# Mutating a nanobody against a Streptomyces STAS domain-containing protein

The target, a STAS domain-containing protein from Streptomyces: MSSVSGSDDRPSDPTRSHAAGLPYLSQHEQEGAWVVAVHGAFDSNSTPSLSAALEAGAASFSKVVVDAAGLTIADSTVLNVLLTFNRTAAARLYVARPAPPLRRVLELTGADTVLDIRPTVEDALAP

The starting nanobody (VHH), numbered sequentially along its chain: DVQLVESGGGLVQPGGSLRLSCAASESIISKHIFAWYRQGPGEQRELVAVILIDGFALYADSVKGRFTISRDNAKNMVYLLMSNLRPEDTAVYYCNRDLSGPWGQGTQVTVSS

Here is the predicted structure of the unmutated complex.
Amino acid sequence: MSSVSGSDDRPSDPTRSHAAGLPYLSQHEQEGAWVVAVHGAFDSNSTPSLSAALEAGAASFSKVVVDAAGLTIADSTVLNVLLTFNRTAAARLYVARPAPPLRRVLELTGADTVLDIRPTVEDALAP
Amino acid sequence: DVQLVESGGGLVQPGGSLRLSCAASESIISKHIFAWYRQGPGEQRELVAVILIDGFALYADSVKGRFTISRDNAKNMVYLLMSNLRPEDTAVYYCNRDLSGPWGQGTQVTVSS
């Protein structure tokens, strides 16, 4: 558990926890799409946050892009989140820049034939 | 540790069918992905099929259209229905939890004329 935030602790940059090696997400709108950038090692403890970010994007955008360049470890729980969202959400999902760990899992399972994989975020944003 | 017990293998002629079973020792499998792997003589173990938590399935190209993975969460069972079997399907088949979990002892499938 992080240090308690309050009146004596004004976090000016919530991304500071990233330096400790913990997984994190950053999210923003870009060109009418919701972009979720993933960083660090995601597993069953952290993938609920990824799922929540994707669903939040789908509530307002028709395109959601996962920028996976910073994903250093990915296991079957990441795959489950991506494939479930791809099948069930109203928004279109794109996975950009899968790093070697995720790319290996996608290739091994054939998920790369089901998911829309793009080499860059710019490609994923293109019509 | 969870124990996975494969069964249902045997000797079958080309074009035949078999159904493999994987019994999990844990009472709840509904939160886990399962896969079948196989290892032919002198070969490395290869992925055959994956079933996700919601039941969605993925298959290796070599078995698409011939094999079906399924799960019965109430019985803690995972299955592989193999149809139109070929000699190259000859292998020991292993059930696996979460693509990195414990391995069972496997069940031998032999396809020969």
């Amino acid at each position: 558990m992080s240090s308690v935030s309050g009146s004596d602790d004004r976090p000016s940059d919530p991304t500071r926890s990233h330096a400790a090696g913990l997984p994190y997400l950053s999210q923003h709108e870009q060109e009418g799409a919701w972009v979720v950038a993933v960083h660090g090692a995601f597993d069953s403890n952290s993938t609920p946050s990824l799922s929540a970010a994707l669903e939040a994007g789908a509530a307002s955008f028709s395109k959601v892009v996962v920028d996976a360049a910073g994903l250093t470890i990915a296991d079957s729980t990441v795959l489950n989140v991506l494939l479930t969202f791809n099948r069930t959400a109203a928004a279109r999902l794109y996975v950009a820049r899968p790093a070697p760990p995720l790319r290996r899992v996608l290739e091994l399972t054939g998920a790369d034939t089901v998911l829309d994989i793009r080499p860059t975020v710019e490609d994923a944003l293109a019509p | 540790d969870v124990q996975l017990v494969e069964s249902g293998g045997g000797l079958v002629q080309p074009g035949g069918s078999l159904r493999l079973s994987c019994a999990a020792s844990e009472s709840i499998i509904s939160k886990h992905i399962f896969a079948w792997y196989r290892q032919g003589p002198g070969e490395q173990r290869e992925l055959v099929a994956v079933i996700l938590i919601d039941g969605f399935a993925l298959y290796a190209d070599s078995v698409k259209g011939r094999f079906t993975i399924s799960r019965d969460n109430a019985k803690n069972m995972v299955y592989l229905l193999m149809s139109n079997l070929r000699p190259e399907d000859t292998a020991v088949y292993y059930c696996n939890r979460d693509l990195s979990g414990p391995w069972g002892q496997g069940t031998q499938v032999t396809v020969s004329s």

All structures and binding outcomes described here came from computation, and none was measured.

## Trial 1: p.Ile33Met

The mutation p.Ile33Met, in the binder's CDR1 loop, was predicted to be deleterious. It replaced a branched hydrophobic side chain with a longer, more flexible one. Neither the starting design nor the variant could be placed reliably on the target, so no contact explained the result.

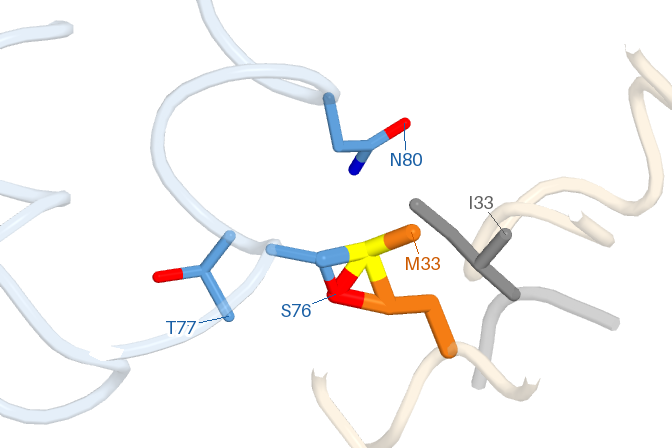
Binder mutation p.Ile33Met, with the old side chain in gray, the new one in orange, and target Ser76, Thr77 and Asn80 in blue. These views use one predicted model apiece and draw its polar contacts as dashes; some don't hold up in repeat predictions, and the text doesn't count them.

## Trial 2: p.Leu99Arg

In CDR3, p.Leu99Arg was expected to hurt. Arginine brought a positive charge, which is costly to bury, but with the binding mode still unresolved there was no telling whether that mattered.

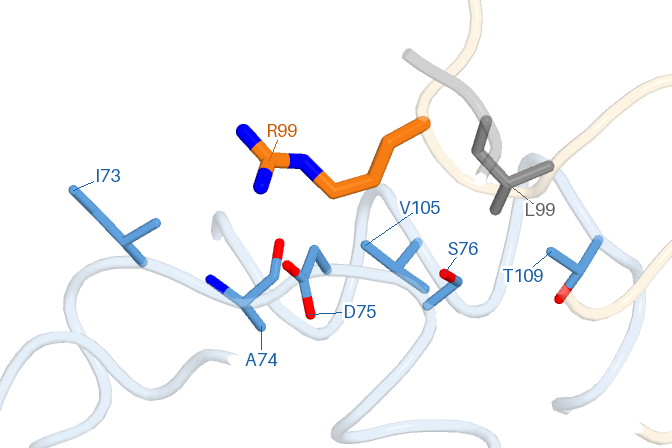
Binder mutation p.Leu99Arg with target Ile73, Ala74, Asp75, Ser76, Val105 and Thr109.

## Trial 3: p.Asp54Asn and p.Leu99Met

With p.Asp54Asn in CDR2 and p.Leu99Met in CDR3, the modelled interaction got weaker. One mutation removed a negative charge, and the other made a hydrophobic side chain more flexible. Their effects could not be separated, and the complex remained uncertain.

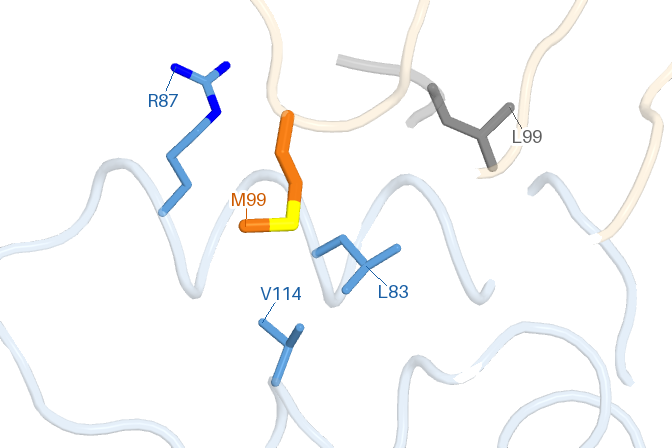
Binder mutation p.Leu99Met with target Leu83, Arg87 and Val114, the old binder superposed on the new pose.

## Trial 4: p.Asp98Asn

The CDR3 mutation p.Asp98Asn was predicted to be deleterious. Asparagine kept roughly the shape of aspartate without its charge, which suggested a role for the carboxylate, although no dependable contacts were available to confirm it.

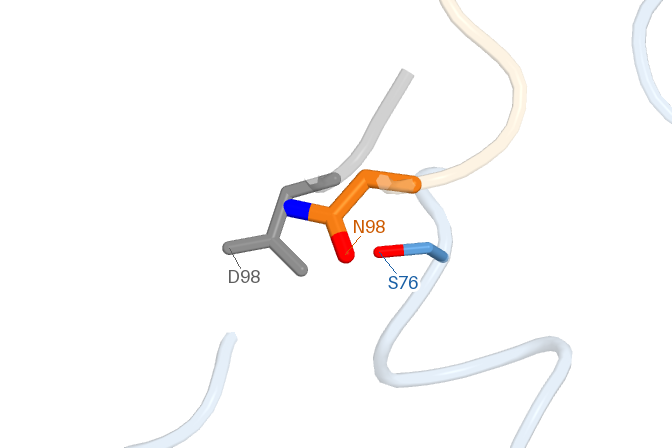
Binder mutation p.Asp98Asn with target Ser76.

## Trial 5: p.Leu99Gln

Introducing p.Leu99Gln into CDR3 weakened the modelled interaction, again without a settled binding mode. Charged and neutral polar replacements had now both fared worse than leucine, hinting that this position preferred a hydrophobic side chain.

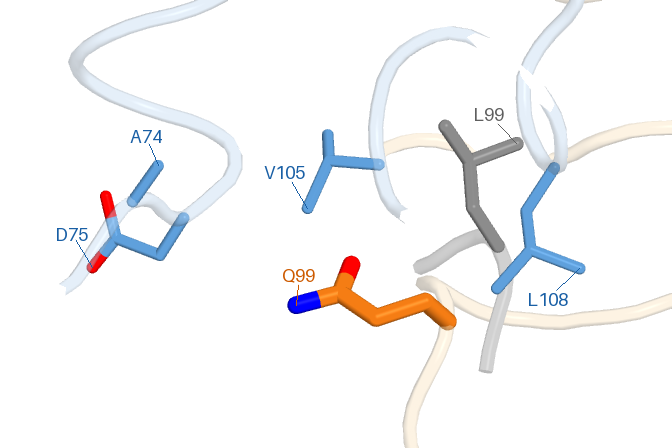
Binder mutation p.Leu99Gln with target Ala74, Asp75, Val105 and Leu108, the old binder superposed on the new pose.

## Trial 6: p.Phe56Asp

In CDR2, p.Phe56Asp was expected to hurt. A broad aromatic ring gave way to a small acid, but the placement was too uncertain to identify any lost contact. The starting design remained the parent sequence, the best so far and the basis for the next trial.

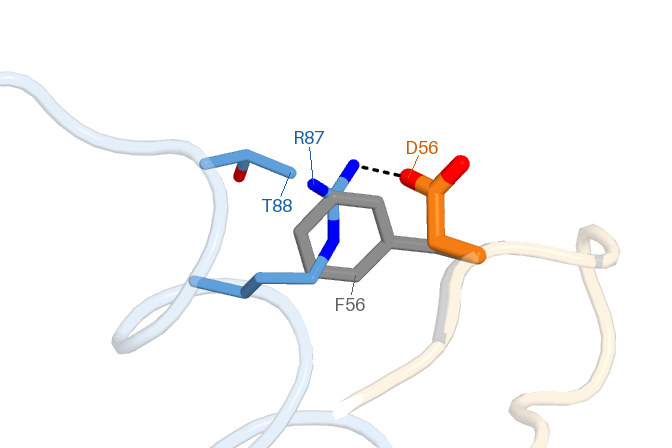
Binder mutation p.Phe56Asp with target Arg87 and Thr88, the old binder superposed on the new pose.

## Trial 7: p.Ile28Thr

The CDR1 mutation p.Ile28Thr was predicted to be beneficial and entered the parent sequence. The nanobody now had a defined position on the target, yet its Thr28 made no consistent contact there. The smaller, more polar side chain may have acted indirectly, perhaps through loop conformation.

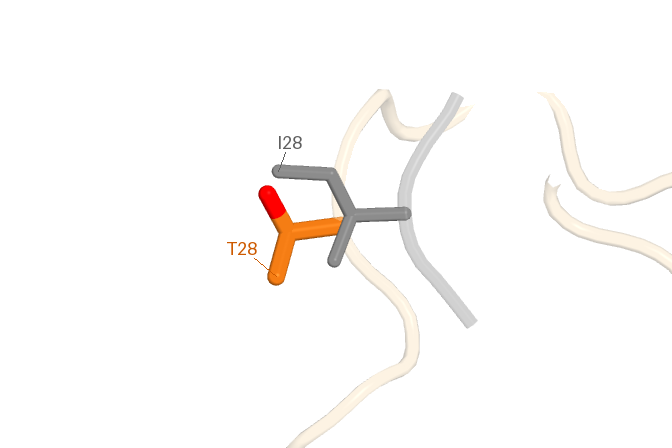
Binder mutation p.Ile28Thr, with no target residue near enough to be drawn.

## Trial 8: p.Phe56Trp and p.Asp98Thr

Combining p.Phe56Trp in CDR2 with p.Asp98Thr in CDR3 made the modelled interface deteriorate. In the parent sequence, binder Phe56 lay against target Arg87, while binder Asp98 hydrogen-bonded to target Ser76, partly through backbone atoms. With a larger ring and without that carboxylate, the variant had no reliable placement. Either mutation could have been responsible.

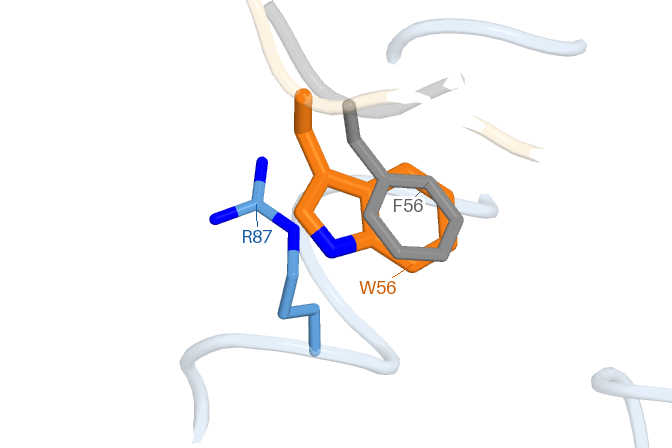
Binder mutation p.Phe56Trp with target Arg87.

## Trial 9: p.Phe56His and p.Asp98Ala

At the same positions, p.Phe56His with p.Asp98Ala was predicted to be strongly deleterious. The ring that had met target Arg87 became smaller and more polar, and alanine offered target Ser76 no side-chain hydrogen bond. Disturbing both sites plausibly explained why the binding mode became unclear.

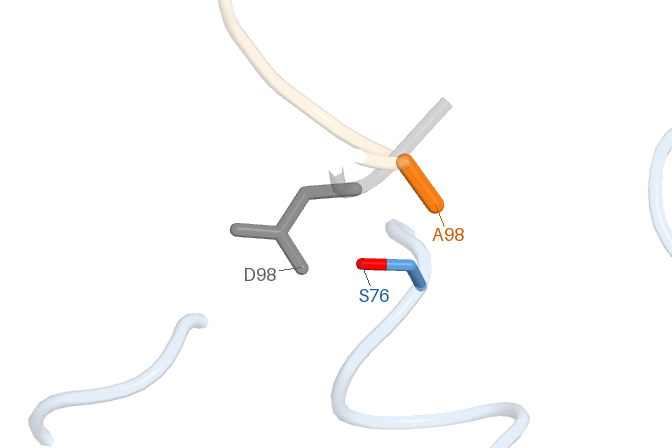
Binder mutation p.Asp98Ala with target Ser76, the variant superposed on the earlier design's pose.

## Trial 10: p.Asp54Glu

The CDR2 mutation p.Asp54Glu was expected to hurt. Binder Asp54 had formed a salt bridge with target Arg87, whereas the variant could not be positioned with confidence. Glutamate kept the charge but added a methylene group, so the bridge probably depended on reach as well as charge.

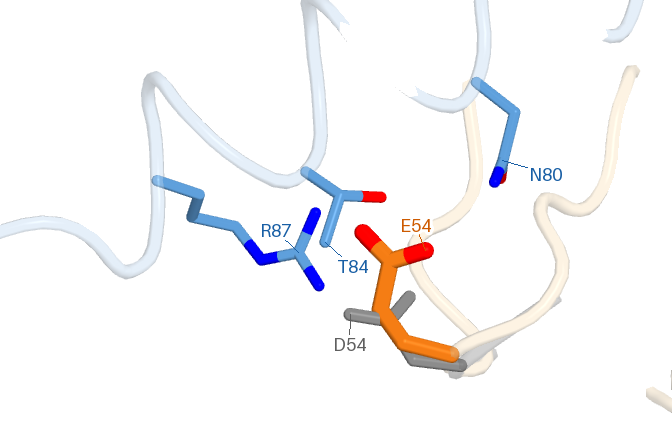
Binder mutation p.Asp54Glu with target Asn80, Thr84 and Arg87, the variant superposed on the earlier design's pose.

## Trial 11: p.Phe56His

On its own, p.Phe56His made the modelled interaction weaker and left the complex unresolved. Histidine probably gave target Arg87 a poorer surface to rest on than phenylalanine had. The setback was smaller than in trial 9, implying that p.Asp98Ala had added its own cost there.

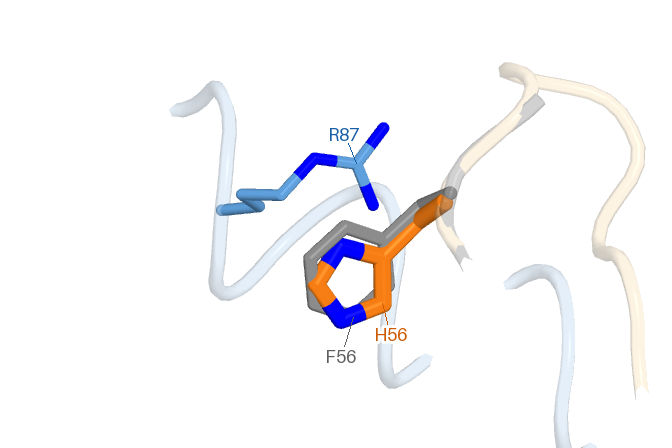
Binder mutation p.Phe56His with target Arg87, the variant superposed on the earlier design's pose.

## Trial 12: p.Phe56Leu

The mutation p.Phe56Leu was predicted to be deleterious, and no dependable complex emerged. Leucine kept this CDR2 position hydrophobic, so hydrophobicity alone seemed insufficient. Target Arg87 may have favored the flat face of phenylalanine, a common partner for arginine.

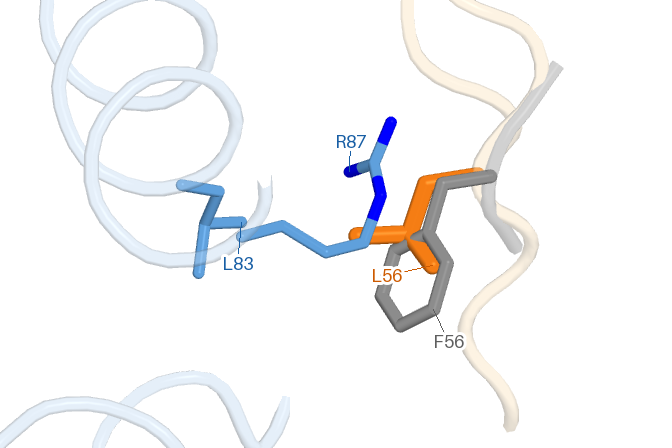
Binder mutation p.Phe56Leu with target Leu83 and Arg87, the variant superposed on the earlier design's pose.

## Trial 13: p.Ile33Leu and p.Ile53Gln

With p.Ile33Leu in CDR1 and p.Ile53Gln in CDR2, the modelled interface deteriorated sharply. Binder Ile33 had rested against target Ser76 and Asn80, and binder Ile53 had met Asn80 through packing and a backbone hydrogen bond. The variant lacked a credible placement. Both mutations removed branching at the beta carbon, possibly spoiling the fit against this target helix.

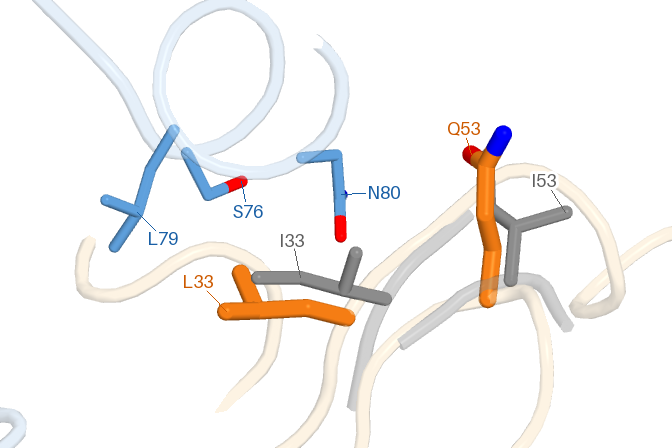
Binder mutations p.Ile33Leu and p.Ile53Gln with target Ser76, Leu79 and Asn80.

## Trial 14: p.Ile33Val and p.Ile53Thr

The pair p.Ile33Val and p.Ile53Thr was expected to help, and both joined the parent sequence. Binder Val33 preserved the packing against target Ser76 and Asn80. Binder Thr53 kept the earlier interactions with Asn80 and added a hydrogen bond to it, while neighboring Leu52 also came into contact with that target residue.

Both replacements were smaller but still beta-branched, which may have allowed a closer fit, and a hydroxyl suited the asparagine amide. Neither mutation was tested alone, so the gain belonged to the pair.

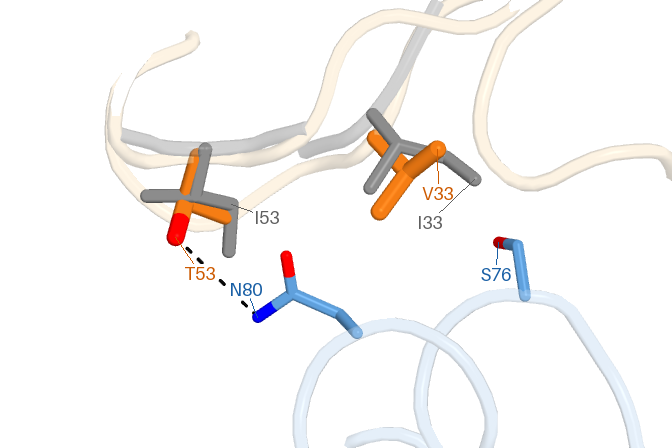
Binder mutations p.Ile33Val and p.Ile53Thr with target Ser76 and Asn80.

## Trial 15: p.Leu58Ile

In CDR2, p.Leu58Ile made the modelled interaction much weaker. Binder Leu58 had nestled against target Thr109 and Ala111, but the variant had no well-defined binding mode. Because the two side chains are isomers, shape was the likely cause: a branch nearer the backbone may have disturbed the local packing.

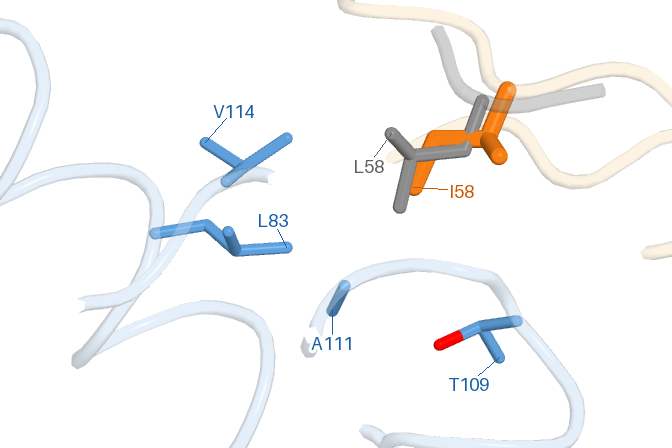
Binder mutation p.Leu58Ile with target Leu83, Thr109, Ala111 and Val114.

## Trial 16: p.Thr53Lys and p.Phe56Tyr

Together, the CDR2 mutations p.Thr53Lys and p.Phe56Tyr were predicted to be strongly deleterious. A long, positive side chain replaced the compact hydrogen-bonding partner of target Asn80, and the ring beside target Arg87 gained a hydroxyl. Lysine might have been too long or repelled by Arg87, but the complex was uncertain and neither mutation was isolated.

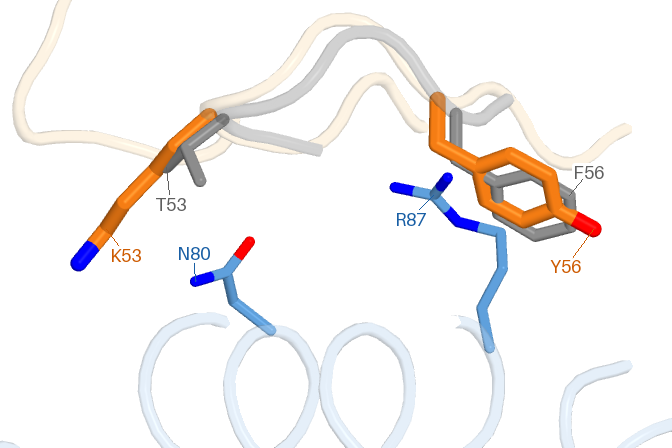
Binder mutations p.Thr53Lys and p.Phe56Tyr with target Asn80 and Arg87.

## Trial 17: p.Leu52Tyr and p.Leu58Phe

Pairing p.Leu52Tyr with p.Leu58Phe in CDR2 was expected to hurt considerably. Binder Leu52 had touched target Asn80 and Leu83, and binder Leu58 had touched target Thr109 and Ala111. The variant could not be reliably placed, perhaps because the aromatic rings were too bulky for one or both sites.

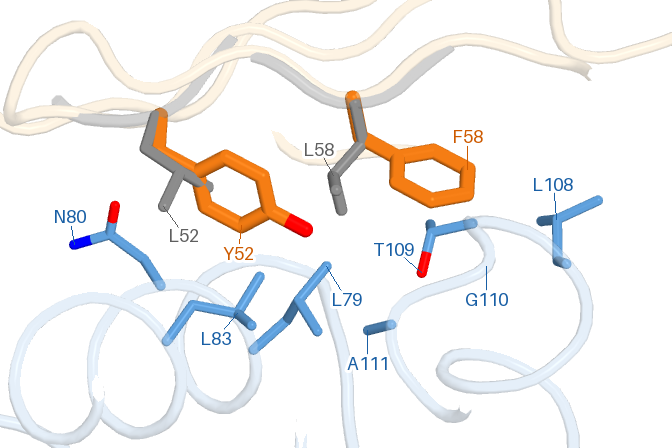
Binder mutations p.Leu52Tyr and p.Leu58Phe with target residues including Asn80, Leu83, Thr109 and Ala111, the variant superposed on the earlier design's pose.

## Trial 18: p.Leu52Ile

With p.Leu52Ile in CDR2, the modelled interface improved greatly, and the mutation was kept. Binder Ile52 still lay against target Leu83 but no longer touched Asn80, so the contacts alone did not explain the gain. Beta-branching may have steadied the backbone or refined the hydrophobic fit. The same exchange had been strongly unfavorable at binder position 58, showing how much a conservative mutation depended on its surroundings.

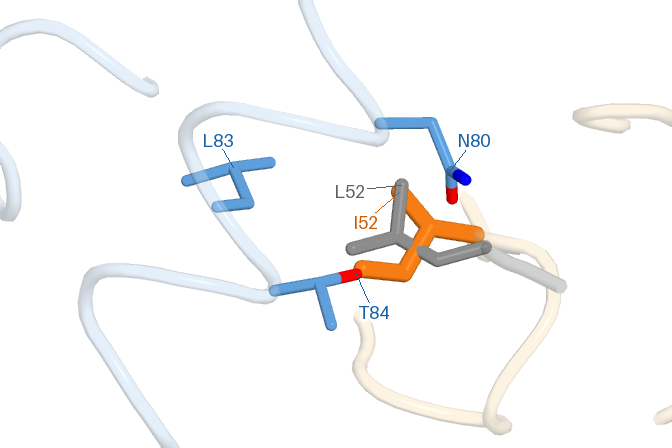
Binder mutation p.Leu52Ile with target Asn80, Leu83 and Thr84.

## What the predictions favored

The best design came from trial 18 and carried p.Ile28Thr, p.Ile33Val, p.Leu52Ile and p.Ile53Thr. Its interface was confidently modelled, and it was predicted to be far better than the starting design.

Its sequence: DVQLVESGGGLVQPGGSLRLSCAASESTISKHVFAWYRQGPGEQRELVAVIITDGFALYADSVKGRFTISRDNAKNMVYLLMSNLRPEDTAVYYCNRDLSGPWGQGTQVTVSS

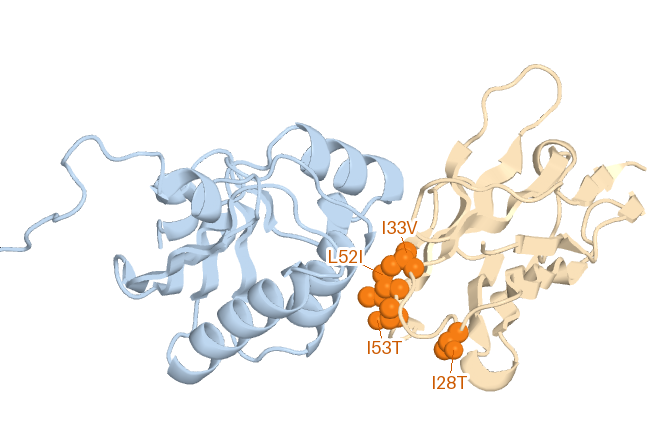
The whole final complex, with the target in pale blue, the binder in pale orange and the side chains that differ from the start as orange spheres.

On this largely helical site, the predictions favored compact, beta-branched binder residues: Val33 against target Ser76 and Asn80, Ile52 against Leu83, and Thr53 hydrogen-bonded to Asn80. Target Arg87 was best served by a short acid at binder position 54 and phenylalanine at 56, and target Ser76 by hydrogen bonding with binder Asp98. Away from the contacts, threonine was preferred to isoleucine at binder position 28.

Aliphatic side chains completed the interface. Binder Leu58 met target Ala111, and binder Leu99 met target Ser76 and Thr109. The framework residues Leu47 and Val50, which were never varied, lay against target Thr109, with Leu47 also reaching Leu108.

The predictions argued against lengthening binder Asp54, replacing Phe56, neutralizing Asp98, or placing methionine at 33, isoleucine at 58 or polar residues at 99. On the weaker evidence of paired mutations, they also disfavored long polar side chains at 53 and aromatic bulk at 52 and 58.